# Reading a Nanobody Interface, One Edit at a Time

The target is the T9SS C-terminal target domain-containing protein from *Chryseobacterium nematophagum*, possibly a single domain of it. The binder is a nanobody, a single antibody domain that reaches its target mainly through three loops, CDR1 to CDR3. Its residues are numbered sequentially along the chain shown.

Target sequence: MCSASINVLGLHDIAGVKNDIVDIFPTPTKDLITILSNENLKSYNIFDESGKMVLSFFFKGNKKEIDLSILKPGDYIIMIETETKTINKKIIKQ

Starting nanobody sequence: QVQLQESGGGLVQPGGSLRLSCTASESISSLNAMGWYRQISGKERELVARISTGSDVSDYSDSVKGRFTITRDNTKNTVYLQMNSLKRGDTAVYYCNAIKLLSDDAERIWGQGTQVTVSS

Folding the sequences together gives this model.
């Protein structure tokens, strides 16, 4: 897709997602983020700007809320393992 | 091209202990995390433990918490899995794994595996 025609609505929002099986929101966030996936999740791992893993959690399910209140403000990468893939997303913590 | 070499597998009785080692061919400070998966015969590979290469953060699957401990020695480019109170259900091939973050992706690097057999 990414076709200019469909629309609009969320055209650039949709086009910004390279991998549709996992969605993470909100970003930016002050405290909480949510992972939603159409596959079962196996873990999430959060890395700070220097590449240091600062959180790691093994779990099962299609949805997970994560409390980031203990993390310093900054940019982070969350690596999510699903049944089939490993997916990286950027998080902005305020 | 990072390569991972596991060692320390073997045959042990229930209740026994083993220590697995995984040595990387490069400095593990150039990686972001290392860990262990296992594959029980006839089943999918499952996550066992993971540790940051740059911090003390680690995590474990529920089935091994309290019995297994993952540690690292950056000066030897090695991660260890101490496995205590082994059960027959821990019999599996154990694979070392490393994560190297790329700008938009992650590279997962695998060892060839080491067999752990818990049997009387």
């Amino acid at each position: 897709m990414c076709s200019a025609s469909i629309n609009v609505l969320g055209l650039h929002d949709i086009a910004g997602v390279k991998n549709d099986i996992v969605d993470i929101f909100p970003t930016p966030t002050k405290d909480l983020i949510t992972i939603l996936s159409n596959e079962n999740l196996k873990s999430y791992n959060i890395f700070d700007e220097s590449g240091k893993m600062v959180l790691s959690f093994f779990f099962k399910g299609n949805k997970k809320e994560i409390d980031l209140s203990i993390l310093k403000p900054g940019d982070y990468i969350i690596m999510i393992e699903t049944e089939t893939k490993t997916i990286n997303k950027k998080i902005i913590k305020q | 091209q990072v390569q991972l070499q596991e060692s320390g597998g073997g045959l042990v009785q229930p209740g026994g202990s083993l220590r697995l080692s995984c040595t990387a061919s490069e400095s593990i400070s150039s990686l972001n995390a290392m860990g262990w998966y296992r594959q029980i015969s006839g089943k999918e590979r499952e996550l066992v433990a993971r540790i940051s290469t740059g911090s003390d953060v680690s995590d474990y699957s529920d089935s091994v918490k309290g019995r297994f401990t993952i540690t690292r020695d950056n000066t030897k480019n090695t991660v260890y899995l101490q496995m205590n109170s082994l059960k027959r259900g821990d019999t599996a091939v154990y694979y070392c794994n490393a994560i190297k973050l790329l700008s938009d992706d992650a590279e997962r690097i695998w060892g060839q595996g080491t067999q752990v057999t818990v049997s009387s």

The site posed a mixed chemical problem. Target strands offered greasy side chains (F47, V54, L55, F57, F58, M79) beside polar or charged ones (N45, E81, T86, N88), while a loop, G51 to M53, exposed backbone that could hydrogen-bond. A binder therefore had to bury hydrophobic surface without stranding polar groups or leaving the negative charge of E81 unanswered.

In the starting model, the binder's V57 lay against target V54 and L55, and its L101 against F47. Binder R50 and R108 both formed salt bridges with E81, and binder S52 and S55 hydrogen-bonded to the backbone of M53.

The structures and the outcomes alike are computed predictions; nothing here was measured. Each design below is compared with the incumbent, the best design up to that point.

## 1. I51L

This edit was in CDR2. The I51L variant's predicted binding to the target fell far below that of the incumbent, which stayed in place.

I51 had made only slight contact with target M53. The model gave no trustworthy placement for the variant, so the new leucine's contacts could not be read. Isoleucine and leucine are equally greasy and differ mainly in shape, so shape may have mattered here, but the contacts do not explain so large a loss.

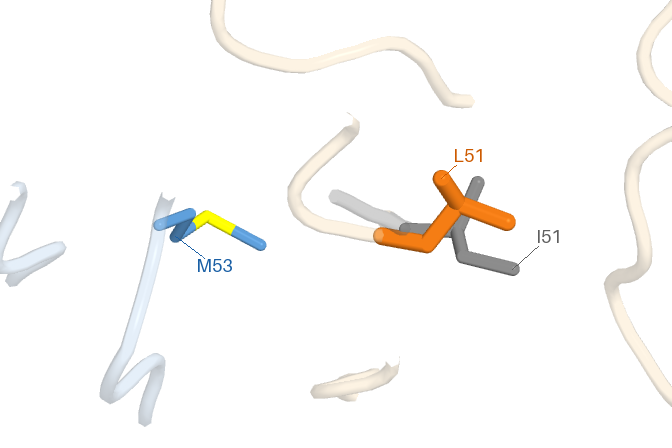
I51L in CDR2 near target M53, with the old side chain in gray, the new one in orange and the target in blue, the variant laid onto the earlier design's pose. Here and below, any dashes link polar atoms that lie close in one sampled model; some don't hold up in repeat predictions, and the text doesn't count them.

## 2. S52V

What was modeled here was S52V, also in CDR2, and it appeared to impair predicted binding severely. The incumbent was kept.

S52 had touched target M53 and used its side chain to hydrogen-bond to that residue's backbone. Valine's side chain cannot hydrogen-bond, so the loss of that bond is a likely contributor. The variant's own pose was too uncertain to show what replaced it.

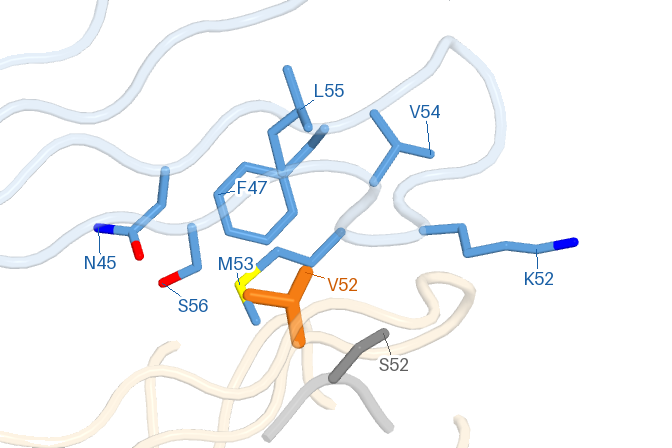
S52V in CDR2, laid onto the earlier design's pose, with target residues N45, F47, K52, M53, V54, L55 and S56.

## 3. N32D + V57I

One edit was in CDR1 and the other in CDR2. With N32D + V57I in place, the binder was predicted to underperform the incumbent by a wide margin, and neither edit was carried forward.

N32 had rested against target F47 and hydrogen-bonded to the backbone of G51, while V57 had covered V54 and L55. The model could not place the variant reliably. Aspartate brought a negative charge beside an aromatic ring, and isoleucine brought extra bulk. Either could have hurt, and the pair cannot be separated.

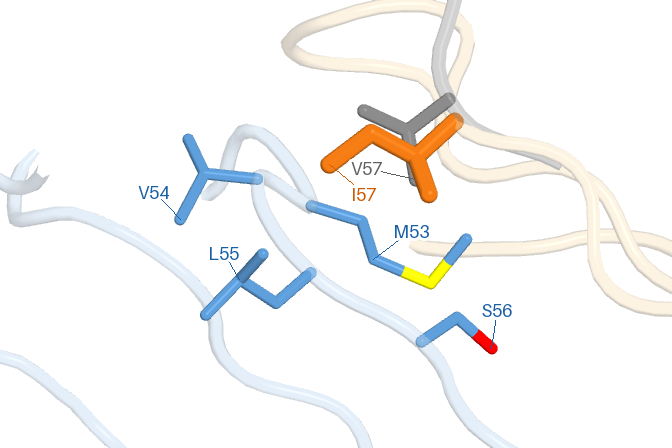
V57I in CDR2, laid onto the earlier design's pose, with target residues M53, V54, L55 and S56.

## 4. R50K + I51L

These were neighboring positions in CDR2. Under R50K + I51L, predicted binding to the target was far worse, so the incumbent remained.

R50 had done several jobs at once: a salt bridge with target E81, a hydrogen bond to N45, and contact with M53 and F58. Lysine keeps the positive charge but has fewer hydrogen-bonding groups, so it may not have covered all of them. That is only a possibility, because I51L had already been predicted to do great harm alone, and this design had no dependable pose.

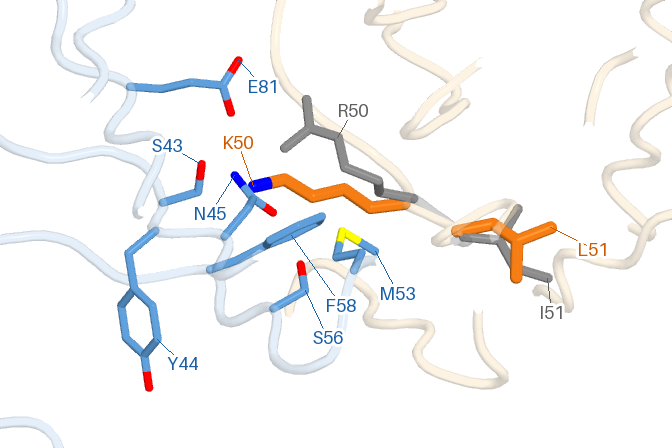
R50K and I51L in CDR2, laid onto the earlier design's pose, with target residues S43, Y44, N45, M53, S56, F58 and E81.

## 5. G54R + D105S

This design paired a CDR2 edit with one in CDR3. Judged against the incumbent, the G54R + D105S variant's predicted hold on the target was much looser, and the incumbent stood.

G54 had only grazed target K52, and D105 had hydrogen-bonded to N88 through its own backbone. Arginine at 54 placed a positive charge near the positively charged K52, and repulsion between them is a plausible cost. With no settled pose and two edits together, the blame cannot be assigned.

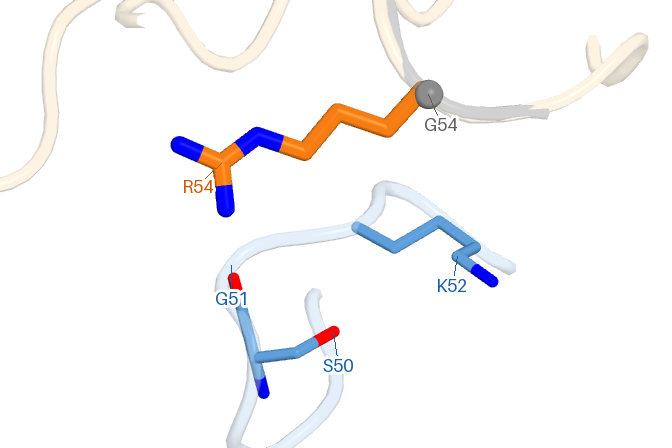
G54R in CDR2, laid onto the earlier design's pose, with target residues S50, G51 and K52.

## 6. L101I

L101 sits in CDR3. The L101I variant's binding was predicted to be plainly weaker than the incumbent's, and the edit was dropped.

L101 had lain against the aromatic ring of target F47. Isoleucine is just as hydrophobic, so lost greasiness is not the answer; its different branching may have suited the spot less well. The model did not commit to a pose, so this remains a guess.

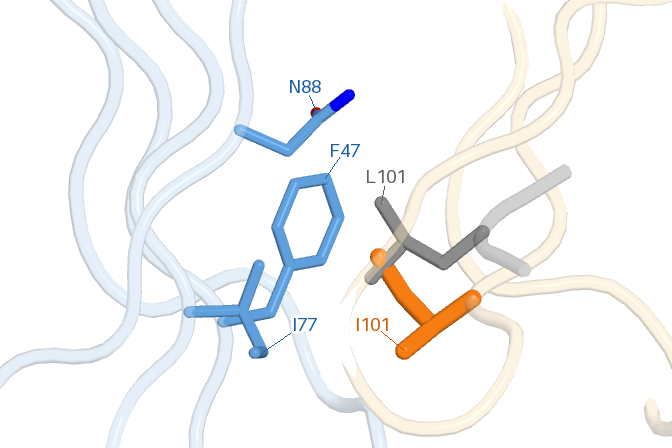
L101I in CDR3, with target residues F47, I77 and N88.

## 7. N32L + V57F

This design changed the same CDR1 and CDR2 positions as N32D + V57I. What was modeled was N32L + V57F, and it appeared to impair predicted binding badly. The incumbent held.

Leucine cannot make the side-chain hydrogen bond that N32 had made to the backbone of target G51. Phenylalanine is much larger than the valine that had covered V54 and L55, and may have been too big for the space. The new arrangement could not be read with confidence, and the two effects remain entangled.

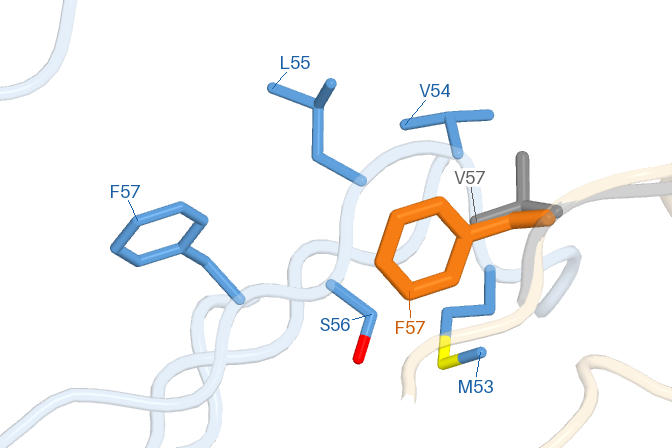
V57F in CDR2, laid onto the earlier design's pose, with target residues M53, V54, L55, S56 and F57.

## 8. R108K

This was a single edit in CDR3. With R108K in place, the binder was predicted to outbind the incumbent by a large margin, and it became the new incumbent.

R108 had formed a salt bridge with target E81 and a hydrogen bond to T86. K108 kept both and also rested against T86, while the binder's D59 gained contact with F57. Lysine preserves the positive charge that E81 calls for, which fits the retained salt bridge. The extra contacts are modest, though, and do not fully account for the size of the gain.

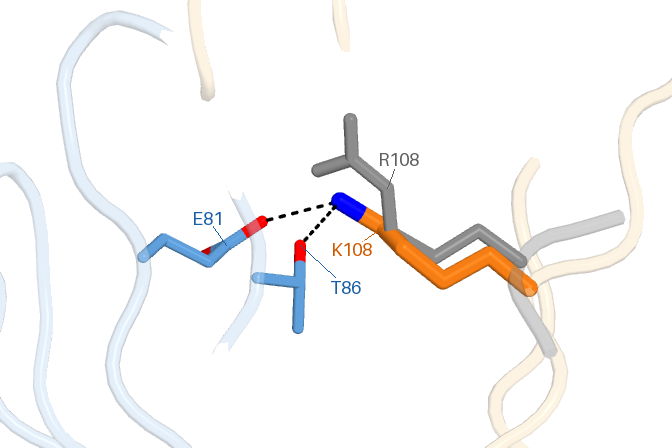
R108K in CDR3, with target residues E81 and T86.

## 9. V57I + S103Y

From here the incumbent carried K108. Under V57I + S103Y, in CDR2 and CDR3, predicted binding was far worse, and the incumbent was unchanged.

I57 still covered target V54 and L55 and even reached M53. Position 103 had no lasting contact before or after. Elsewhere, however, S52 lost its hydrogen bond to the backbone of M53. The bulkier isoleucine may have disturbed that neighboring bond, so greater hydrophobic contact did not mean better predicted binding. The pairing leaves the cause open.

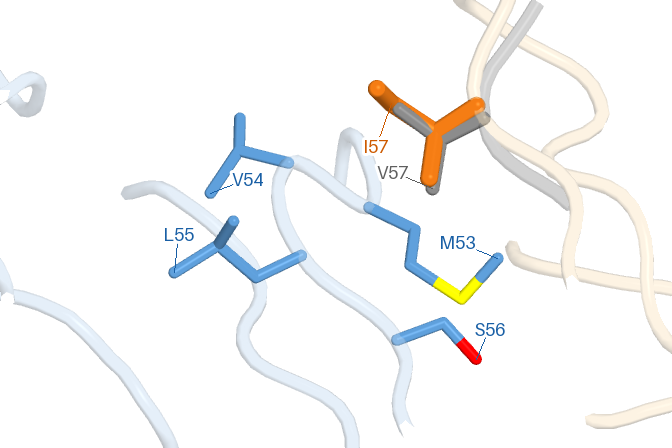
V57I in CDR2, with target residues M53, V54, L55 and S56.

## 10. I51L

This edit returned, now alongside K108. Judged against the incumbent, the I51L variant's predicted hold on the target was much looser, and I51 was retained.

This time the pose could be read, and it showed the same slight touch on target M53 from leucine as from isoleucine. The listed contacts therefore do not explain the loss. A subtle effect of side-chain shape on CDR2 is possible, but it was not visible.

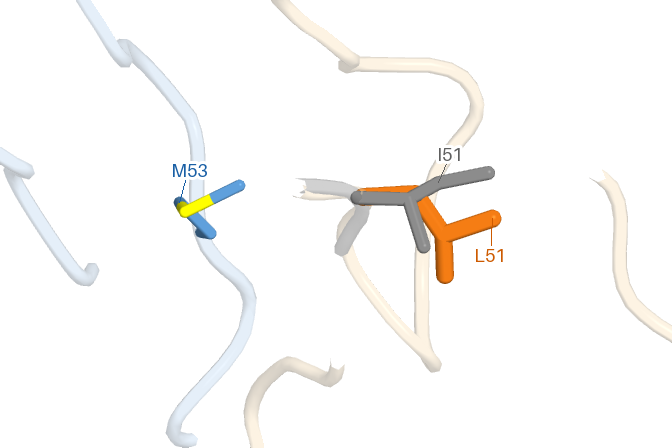
I51L in CDR2, in the K108 background, with target residue M53.

## 11. S58A + K108Q

The edits were in CDR2 and CDR3. The S58A + K108Q variant was predicted to bind far less well than the incumbent, which kept its place.

Q108 kept the hydrogen bond to target T86 but lost the salt bridge with E81, as expected of an uncharged side chain. Position 58 had no lasting contact in either version. I99 gained contact with F47, while S55 lost K52 and D59 lost F57. The missing charge is the most natural suspect, although S58A was never tested apart from it.

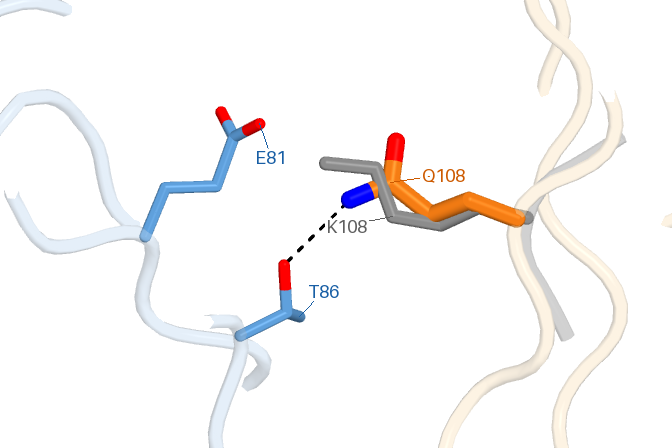
K108Q in CDR3, with target residues E81 and T86.

## 12. D105S + K108W

Both edits fell in CDR3. What was modeled was D105S + K108W, and it appeared to impair predicted binding greatly. The incumbent was not replaced.

In the incumbent, D105 had only brushed target N88, while K108 had carried the salt bridge with E81 and the contacts with T86. Tryptophan is large, aromatic and uncharged, so it could not balance E81. That probably mattered, but the pose was unreliable and the serine edit came with it.

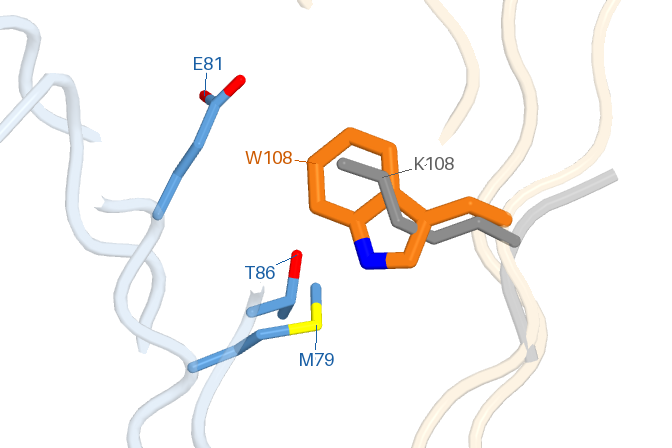
K108W in CDR3, with target residues M79, E81 and T86.

## 13. L102G

This edit removed an entire side chain from CDR3. With L102G in place, the binder was predicted roughly to match the incumbent, and L102 was kept.

L102 had made no lasting contact with the target, and neither did G102. A side chain that touches nothing can plausibly be lost at little cost, which fits the prediction.

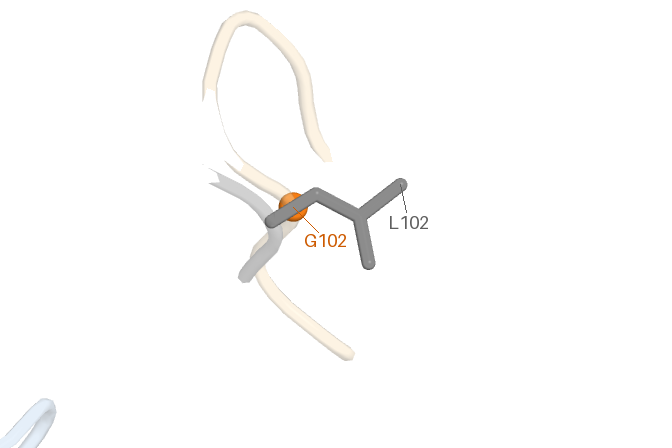
L102G in CDR3, where no target residue is close enough to be drawn.

## 14. L31V + D105T

One edit was in CDR1, the other in CDR3. Under L31V + D105T, predicted binding was plainly better, and this design became the incumbent.

D105 had only brushed target N88. The side chain of T105 hydrogen-bonded to the backbone of T86, and its own backbone hydrogen-bonded to N88. Nearby, the backbones of L102 and D104 also bonded to N88, and L101 reached M79, while K108 lost its contact with T86. Position 31 touched nothing before or after. The new contacts gathered around T105, which makes it the likelier contributor, but L31V was not tested separately.

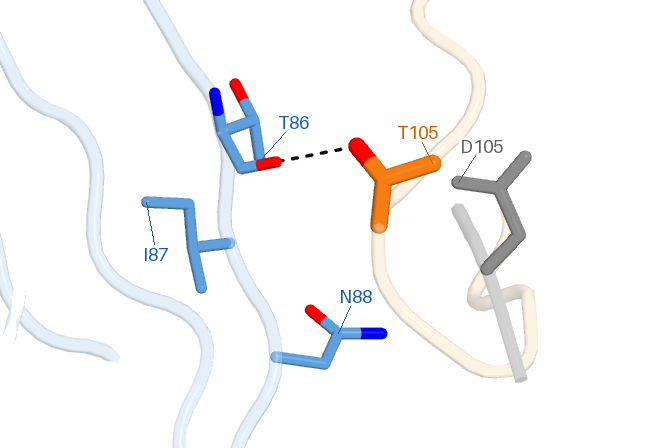
D105T in CDR3, with the old binder laid onto the new pose and target residues T86, I87 and N88.

## 15. R50H

The incumbent now carried V31, T105 and K108. Judged against it, the R50H variant's predicted hold on the target was far looser, and R50 stayed.

R50 had joined target E81 by a salt bridge, N45 by a hydrogen bond, and M53 and F58 by contact. Histidine is shorter and usually uncharged at neutral pH, so it was poorly equipped to fill all those roles. No reliable pose was available to show which were lost.

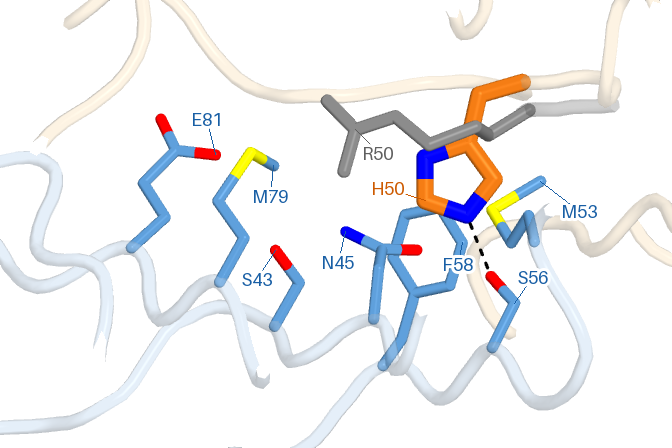
R50H in CDR2, with target residues S43, N45, M53, S56, F58, M79 and E81.

## 16. N32G + S103Y

These edits were in CDR1 and CDR3. The N32G + S103Y variant's predicted binding was about level with the incumbent's, so the incumbent was retained.

Glycine gave up N32's contact with target F47 and its bond to the backbone of G51, but its own backbone bonded to that of M53. Y103 found no lasting contact. Elsewhere, S29 bonded to K52 through its backbone and L47 reached K42 and E81, while S55 lost K52, D59 lost S56 and L101 lost F47. These gains and losses may have roughly offset one another.

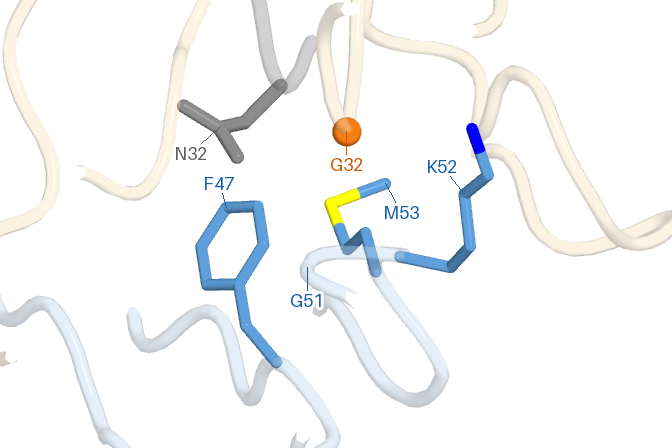
N32G in CDR1, with target residues F47, G51, K52 and M53.

## The resulting design

The best design carried L31V, D105T and R108K, and was predicted to bind far better than the starting nanobody.

Final nanobody sequence: QVQLQESGGGLVQPGGSLRLSCTASESISSVNAMGWYRQISGKERELVARISTGSDVSDYSDSVKGRFTITRDNTKNTVYLQMNSLKRGDTAVYYCNAIKLLSDTAEKIWGQGTQVTVSS

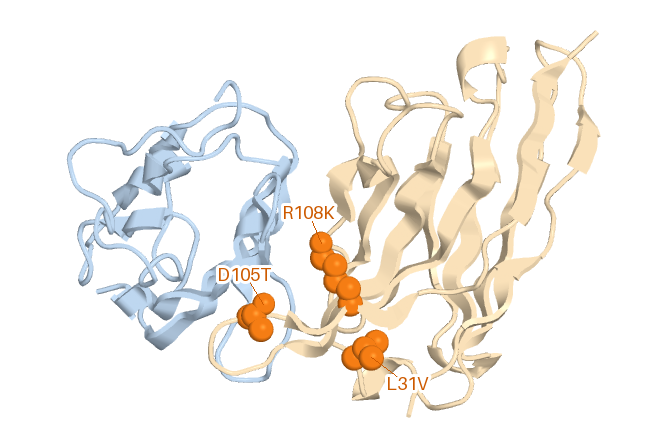
The whole final complex, with the target in pale blue, the binder in pale orange, and the side chains that differ from the start as orange spheres.

## What this target wants from a binder

The predictions favored a positive charge facing E81. At position 108, lysine was preferred to arginine in a direct comparison, and the designs with uncharged glutamine or tryptophan fared far worse, though each carried a second edit. At position 50, arginine also served N45, M53 and F58. Histidine alone was heavily penalized; lysine was tried only beside the harmful I51L.

The M53 loop favored a small, hydrogen-bonding side chain at 52, where serine was far preferred to valine. Nearby, the predictions favored keeping I51 and V57. Leucine at 51 failed in both backgrounds, and larger residues at 57 appeared only in losing designs, always with a partner.

In CDR3, leucine at 101 was preferred to isoleucine opposite F47. Threonine at 105 accompanied a gain and new hydrogen bonds at T86 and N88, though L31V came with it. Position 102 tolerated glycine before those bonds formed, when its side chain touched nothing; its backbone has since bonded to N88, and glycine was not retested there.

Position 32 looked more forgiving: glycine with S103Y roughly held level, while aspartate and leucine appeared in poor designs alongside changes at 57. Binder A33, Y37, L47, S55, D59 and I99 also contacted the target but were never varied, so their importance remains untested.

On these predictions, the things to avoid are removing the charge opposite E81, replacing S52 with a side chain that cannot hydrogen-bond, and adding bulk at 57 merely to gain greasy contact.